Side-chain replacements in a minibinder against a PemK/MazF family toxin

The starting design is a 78-residue helical minibinder that rests its first and third helices against the target, a PemK/MazF family toxin from a type II toxin-antitoxin system of Eubacteriales. All structures and binding outcomes described here come from computation, and none has been measured.

Target sequence: MIMIEQGDMLRVGGIQYPVIVVSNNFFNQSGKVIACPIVKNAIEGPLHIKLKDSSVEGIVLCEQVKYLDLKARHYSKLTSTHYFDIMDISDAVMAIFDYQQL

Starting design: SEREEIQAAEREVDRLLDLAYDDGEYFGKALAVLEAVMQTSNFKSSKRKRSFVQFMLGKVETGYLGYQERQREKERNN

The predicted pose of the binder on its target:
Amino acid sequence: MIMIEQGDMLRVGGIQYPVIVVSNNFFNQSGKVIACPIVKNAIEGPLHIKLKDSSVEGIVLCEQVKYLDLKARHYSKLTSTHYFDIMDISDAVMAIFDYQQL
Amino acid sequence: SEREEIQAAEREVDRLLDLAYDDGEYFGKALAVLEAVMQTSNFKSSKRKRSFVQFMLGKVETGYLGYQERQREKERNN
């Protein structure tokens, strides 16, 4: 079994753009992941995180969260990003659920 | 810089985990890199270094569990 890790970037069958796995490694052991799209261009915003530590360039749309069952889908791994990108993305996703705090 | 220290440690652990795919001795070496980060003088005061180490320990654990399962599969198929 190929282990999918937080920060992995995937092509998934039926999805037109690559995605990045934002769920942690414990969650991913089930074969299901939470992932966000990677696009080339997006309007600037706090939930649109530009990848800074990856060989693949792009902007992660953290508000477009997807639940994917990777046991049920074709997928291929492209590359991974690294800790600082992962933390920025994780912070952005968690902020979706926060009530306004100033 | 602390950012450069973290990035260098991450690259080295990732390199060692790639080697550990086929050779379990490399997991110990990956842990040694993280221990060295924990021995730096600002570790206790740096939330970022502590968070980084916690993140990388999770990666090492995931890799090790995967390695153990592959070893069990090899023994069953021999």
């Amino acid at each position: 079994m190929i282990m999918i890790e937080q920060g992995d970037m995937l092509r998934v069958g039926g999805i037109q753009y690559p995605v990045i796995v934002v769920s942690n490694n414990f969650f991913n052991q089930s074969g299901k992941v939470i992932a966000c799209p990677i696009v080339k261009n997006a309007i600037e915003g706090p939930l649109h995180i530009k990848l800074k530590d990856s060989s693949v360039e792009g902007i992660v749309l953290c508000e477009q969260v997807k639940y994917l069952d990777l046991k049920a889908r074709h997928y291929s791994k492209l590359t991974s990003t690294h800790y600082f990108d992962i933390m920025d993305i994780s912070d952005a996703v968690m902020a979706i659920f926060d009530y306004q705090q100033l | 810089s602390e950012r450069e220290e973290i990035q260098a440690a991450e690259r080295e652990v990732d390199r060692l985990l790639d080697l550990a795919y086929d050779d379990g001795e490399y997991f110990g070496k990956a842990l040694a890199v993280l221990e060295a980060v924990m021995q730096t003088s600002n570790f206790k005061s740096s939330k970022r270094k502590r968070s980084f180490v916690q993140f990388m320990l999770g990666k090492v654990e995931t890799g090790y569990l995967g390695y153990q399962e592959r070893q069990r599969e090899k023994e069953r198929n021999n």

The interface centers on the target's Tyr83 and Phe84, neighboring aromatic residues in a helix. From binder helix 1, Arg3 and Gln7 lie against Phe84, and Ile6 touches both. The binder's Glu10 contacts target His82 and Tyr83 and hydrogen bonds to the Tyr83 backbone. From binder helix 3, Arg48 meets Phe84, Ser51 hydrogen bonds to Tyr83, and Phe52 and Phe55 rest against that same tyrosine, with Phe55 also reaching target Ile86. Farther along, the binder's Thr62 hydrogen bonds to target Asn25.

The first mutant changes binder Lys59 to Met, in helix 3. Relative to the starting design, this greatly weakens the predicted association with the target. Lys59 only grazes target Glu5 and Asn25, and the mutant cannot be placed on the target with confidence, so there are no new contacts to inspect. A positive charge near Glu5 may matter more than the light contact suggests. Lys59 stays.

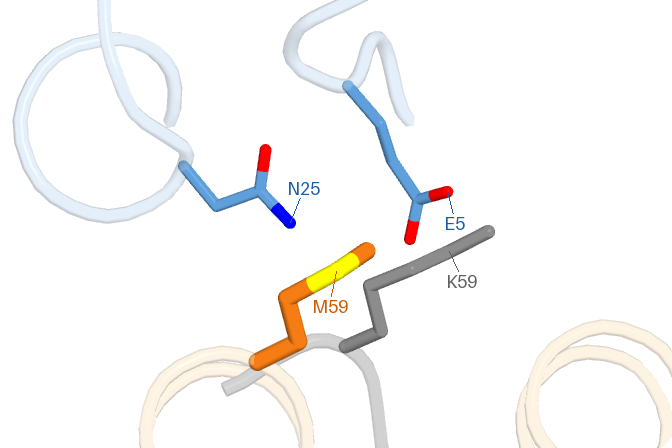
Lys59 to Met near target Glu5 and Asn25, with the old side chain in gray, the new one in orange and target residues in blue. Here and below, any dashes link polar atoms that lie close in one sampled model; the discussion ignores those that don't recur across predictions.

Change binder Gly66 to Phe, farther along helix 3, and the result is a large improvement in predicted binding. Glycine makes no steady contact, whereas the phenylalanine lies against target Met1, Met3 and Gln29. Elsewhere, the backbone of binder Phe52 gains a hydrogen bond to target Tyr83, and binder Thr62 meets target Phe26. Flexible, nonpolar methionines are good partners for an aromatic ring, so the gain probably comes from covering this patch at the target's N-terminus. This mutant becomes the best design so far.

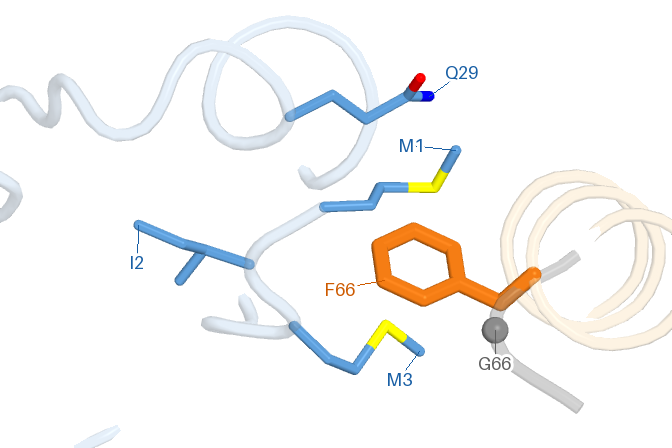
Gly66 to Phe, shown with target Met1, Ile2, Met3 and Gln29.

Gly63 to Arg, about a turn earlier on the same binder helix, appears in the prediction to improve binding. The glycine only brushes target Met3. Arginine lies along Met3 and Glu5 and forms a salt bridge with the glutamate, while binder Lys59 also settles against Glu5. Binder Thr62 loses target Phe26, and binder Phe66 loses target Gln29. Those losses seem to be outweighed by a side chain that offers both a nonpolar stem to the methionine and a positive tip to the acid. Arg63 is carried forward with Phe66.

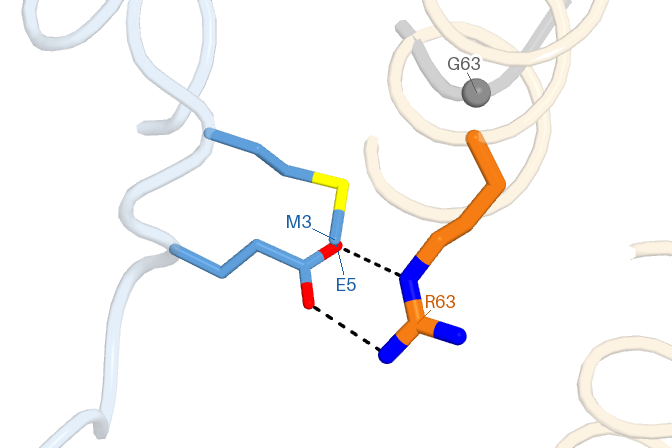
Gly63 to Arg, shown with target Met3 and Glu5.

With the best design so far as the baseline, Asn78 to Gln at the binder's C-terminus leaves predicted affinity about where it is. This loop position has no steady contact with the target as either residue, so a slightly longer amide presumably has nothing to act on. Asn78 stays.

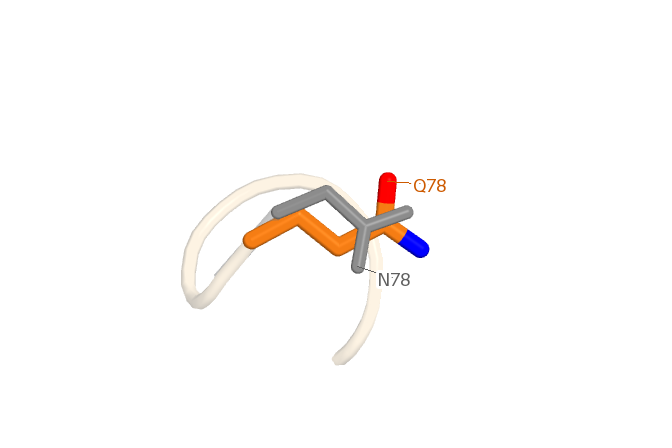
Asn78 to Gln, with no target residue near enough to be drawn.

The effect of Arg3 to Trp, in binder helix 1, on computed binding is detrimental. Both side chains rest against target Phe84, so the indole finds no new partner. In the mutant, binder Glu10 also sits close to target Asp53, a pairing of like charges. The rigid, bulky ring may fit beside Phe84 less well than the flexible arginine, though the contacts do not settle the cause. Arg3 is kept.

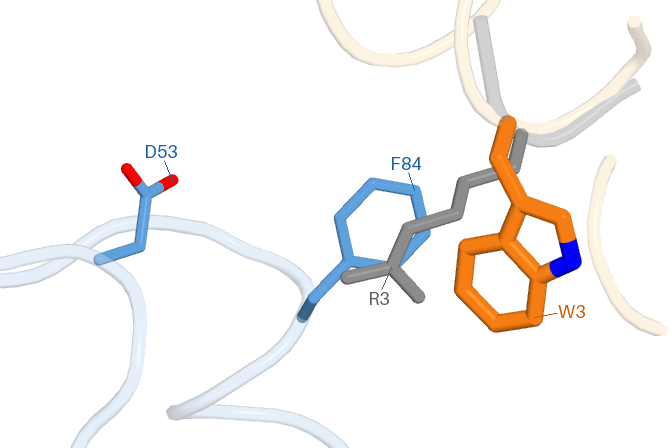
Arg3 to Trp, shown with target Asp53 and Phe84.

Relative to the best design so far, Glu10 to Leu in binder helix 1 weakens the modelled association. Leucine still touches target Tyr83, but it cannot hydrogen bond to that residue's backbone, and the contact with target His82 disappears. Binder Ile6 also leaves Tyr83, and binder Arg48 loses both its backbone hydrogen bond to Tyr83 and its contact with target Phe84. New contacts from binder Phe55 to target Met87 and from binder Thr62 to target Phe26 do not compensate. The carboxylate probably helps seat this whole region, and Glu10 stays.

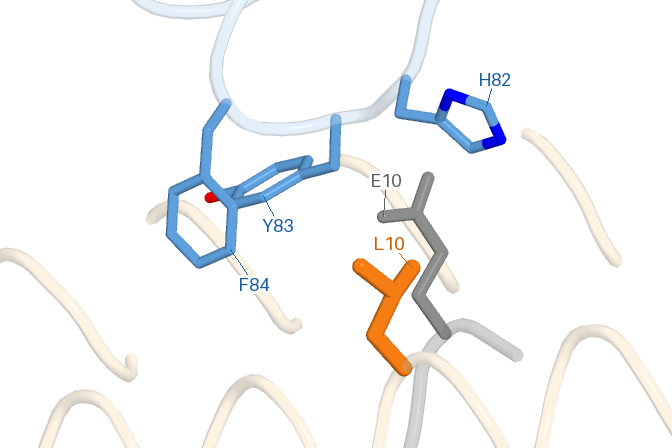
Glu10 to Leu, shown with target His82, Tyr83 and Phe84.

Changing binder Arg3 to Ile appears to have essentially no effect on predicted binding. Isoleucine keeps the contact with target Phe84. Binder Thr62 gains target Phe26, while binder Ser51 and the Arg48 backbone lose their hydrogen bonds to target Tyr83. Binder Glu10 again comes near target Asp53, so that pairing alone is unlikely to explain the tryptophan result. Position 3 seems able to do without a positive charge, but the replacement brings no advantage and is not kept.

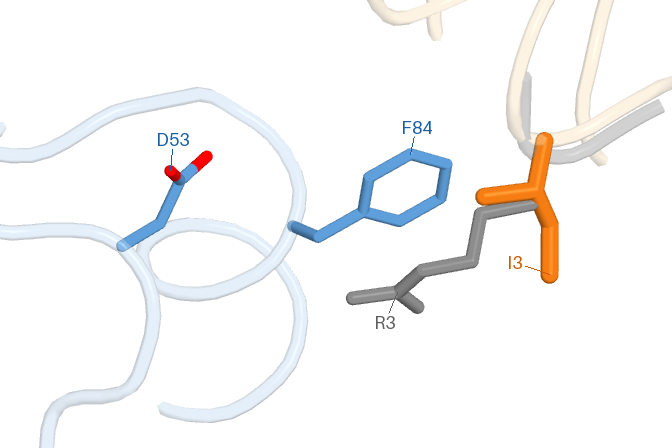
Arg3 to Ile, shown with target Asp53 and Phe84.

Change binder Glu10 to Lys and the result is a steep decline in predicted binding. No reliable bound arrangement emerges for this mutant. Glutamate can accept a hydrogen bond from the backbone of target Tyr83 while lying beside His82, whereas the lysine side chain can only donate and carries the opposite charge. Together with the leucine result, this suggests that the site needs an acceptor, probably an acidic one. Glu10 is retained.

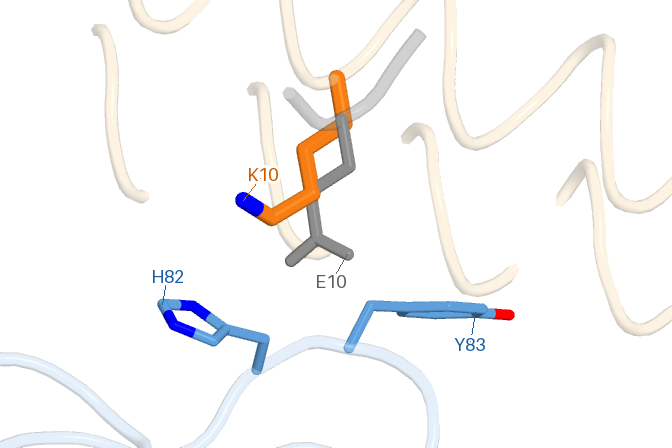
Glu10 to Lys, shown with target His82 and Tyr83.

Against the best design so far, Phe52 to Tyr in binder helix 3 sharply lowers predicted affinity. Tyrosine keeps both the packing and the backbone hydrogen bond to target Tyr83. Its binder neighbor Ser51 loses its own hydrogen bond to Tyr83, and binder Arg3 gains a salt bridge with target Asp53. These changes do not explain so large a drop, especially as the Ser51 bond also disappears with Ile3 at no apparent cost. The added hydroxyl may be hard to accommodate in a closely packed spot. Phe52 stays.

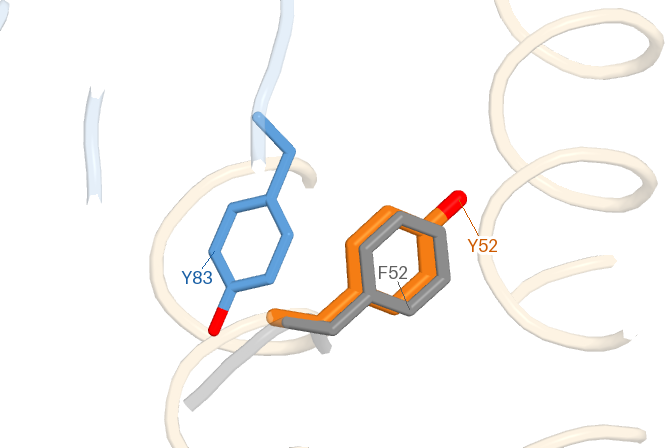
Phe52 to Tyr, shown with target Tyr83.

The effect of Gly58 to Ser, in binder helix 3, on modelled binding is favorable. Glycine hardly reaches target Asn25, while serine forms a hydrogen bond with it, and no other contact changes. The likely benefit is a small polar side chain that meets the asparagine without displacing its neighbors. Ser58 joins Arg63 and Phe66 in the best design so far.

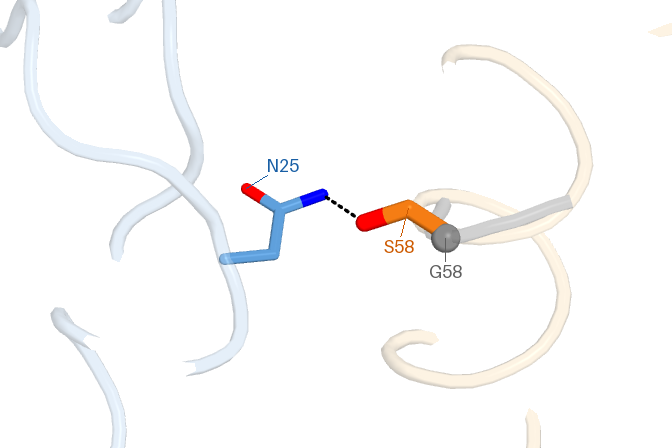
Gly58 to Ser, shown with target Asn25.

Relative to that design, changing binder Arg63 to Lys greatly weakens the predicted association. Lysine still touches target Met3 and forms the salt bridge with target Glu5, but it no longer packs against the glutamate, and neither does binder Lys59. Positive charge alone seems insufficient. Arginine's broad, flat guanidinium group may hold the arrangement around Glu5 together, although the drop is large for the visible change. Arg63 is kept.

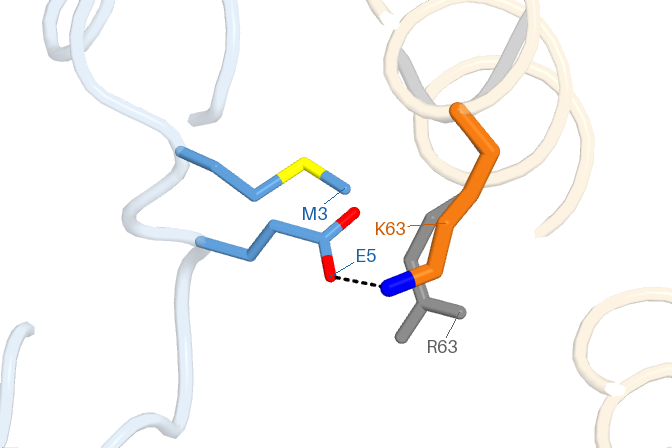
Arg63 to Lys, shown with target Met3 and Glu5.

Change binder Arg3 to Phe and computed binding declines. The ring lies against target Phe84 as arginine does, binder Ser58 picks up target Phe26, and binder Glu10 once more approaches target Asp53. Both aromatic replacements fare worse while isoleucine is tolerated, which points to side-chain shape more than lost charge. Arg3 remains.

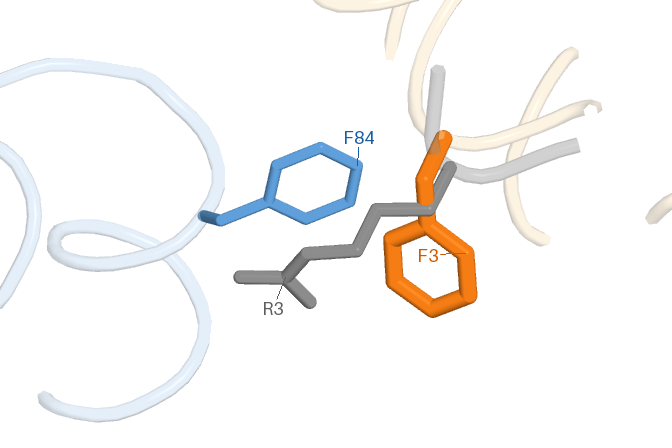
Arg3 to Phe, shown with target Phe84.

Thr62 to Lys, in binder helix 3, appears in the prediction to impair binding. In the best design so far, the threonine rests against target Glu5. Lysine reaches target Met3, Glu5 and Asn25 and hydrogen bonds to the backbone of target Ile4, but binder Phe66 loses a contact it has by now formed with target Ile2. The added contacts may be offset by the cost of confining a long, charged side chain between the two proteins. Thr62 stays.

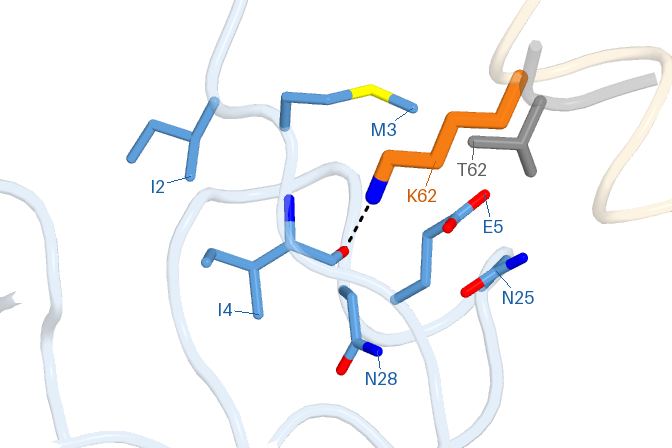
Thr62 to Lys, shown with target Ile2, Met3, Ile4, Glu5, Asn25 and Asn28.

With the best design so far as the baseline, changing binder Phe66 to Thr lowers predicted affinity. Phenylalanine spans target Met1, Ile2 and Met3, while threonine reaches only Met3. As with the original glycine, a small residue probably leaves too much of this nonpolar stretch uncovered. Phe66 is retained.

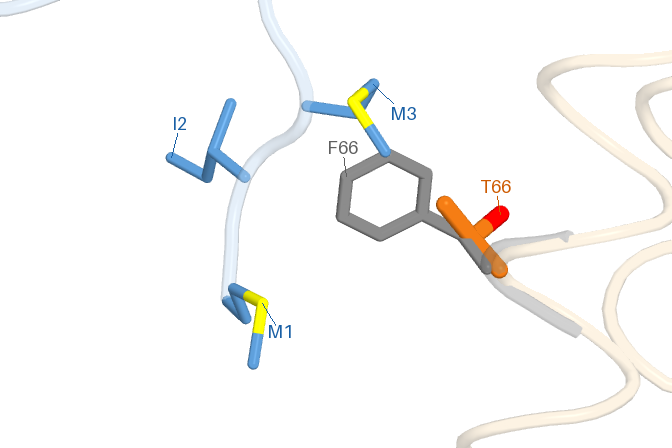
Phe66 to Thr, shown with target Met1, Ile2 and Met3.

The effect of Phe55 to Tyr, in binder helix 3, on predicted binding is roughly neutral. Either ring sits against target Tyr83 and Ile86. Binder Ser58 and Thr62 gain contact with target Phe26, while binder Phe66 loses target Ile2. Position 55 seems to have room for a hydroxyl where position 52 does not, even though both face the same target tyrosine. The replacement is not carried forward.

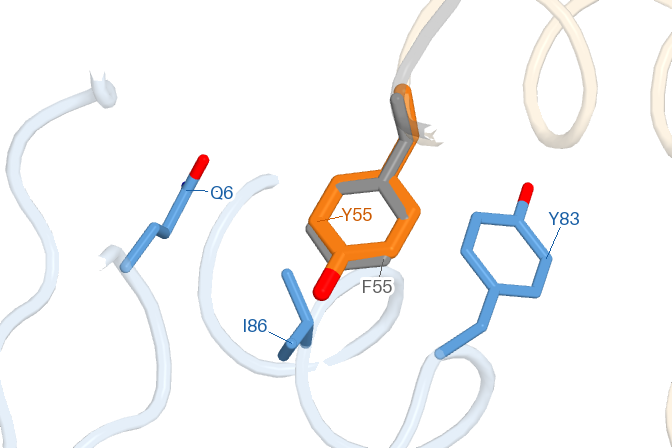
Phe55 to Tyr, shown with target Gln6, Tyr83 and Ile86.

Relative to the best design so far, changing binder Thr62 to Asn leaves the modelled association about the same. Asparagine trades threonine's packing against target Glu5 for a hydrogen bond to it, and also touches target Asn25. Set beside the lysine result, this suggests that compact, neutral polar residues suit the position about equally. Thr62 stays.

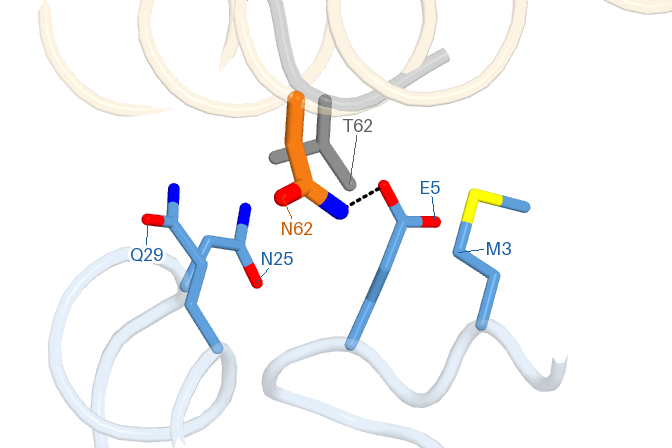
Thr62 to Asn, shown with target Met3, Glu5, Asn25 and Gln29.

The best design overall carries Gly58 to Ser, Gly63 to Arg and Gly66 to Phe. It is predicted to bind far better than the starting design, and its interface is modelled with confidence. Each retained replacement puts a side chain on helix 3 where glycine makes little or no contact. Removing glycines may also steady the helix, an effect these mutants do not separate from the new contacts.

Final design: SEREEIQAAEREVDRLLDLAYDDGEYFGKALAVLEAVMQTSNFKSSKRKRSFVQFMLSKVETRYLFYQERQREKERNN

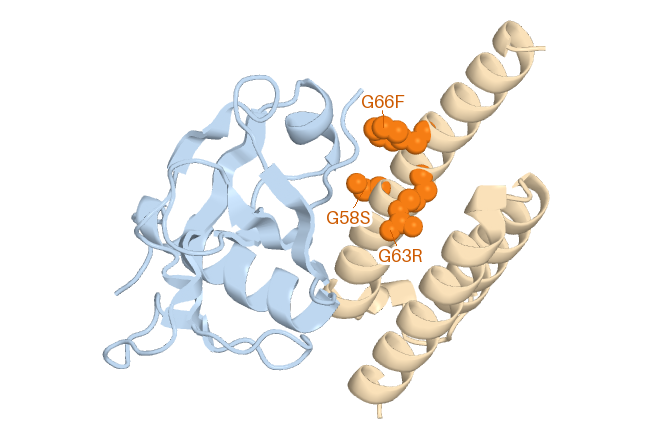
The whole final complex, with the target in pale blue, the binder in pale orange and the side chains that differ from the start as orange spheres.

The predictions favor a binder that holds the target's Tyr83 and Phe84 and extends to its N-terminal residues. Around the aromatic pair, they favor binder glutamate at position 10 to bond with the Tyr83 backbone, phenylalanine at 52, and either phenylalanine or tyrosine at 55. Position 3 accepts arginine or isoleucine. Binder Ile6, Gln7, Arg48 and Ser51 also line this patch, but their preferences are untested. Along the rest of helix 3, the predictions favor serine at 58 for target Asn25, lysine at 59 and threonine or asparagine at 62 beside target Glu5, arginine at 63 across target Met3 and Glu5, and a large nonpolar ring at 66 over target Met1 to Met3.

The binder replacements they most strongly disfavor are lysine at 10 or 63, tyrosine at 52 and methionine at 59. They also argue against leucine at 10, aromatic rings at 3, lysine at 62 and small residues at 66. On this target, predicted binding gains come from filling unused positions with side chains matched to the surface opposite, while keeping the established contacts intact.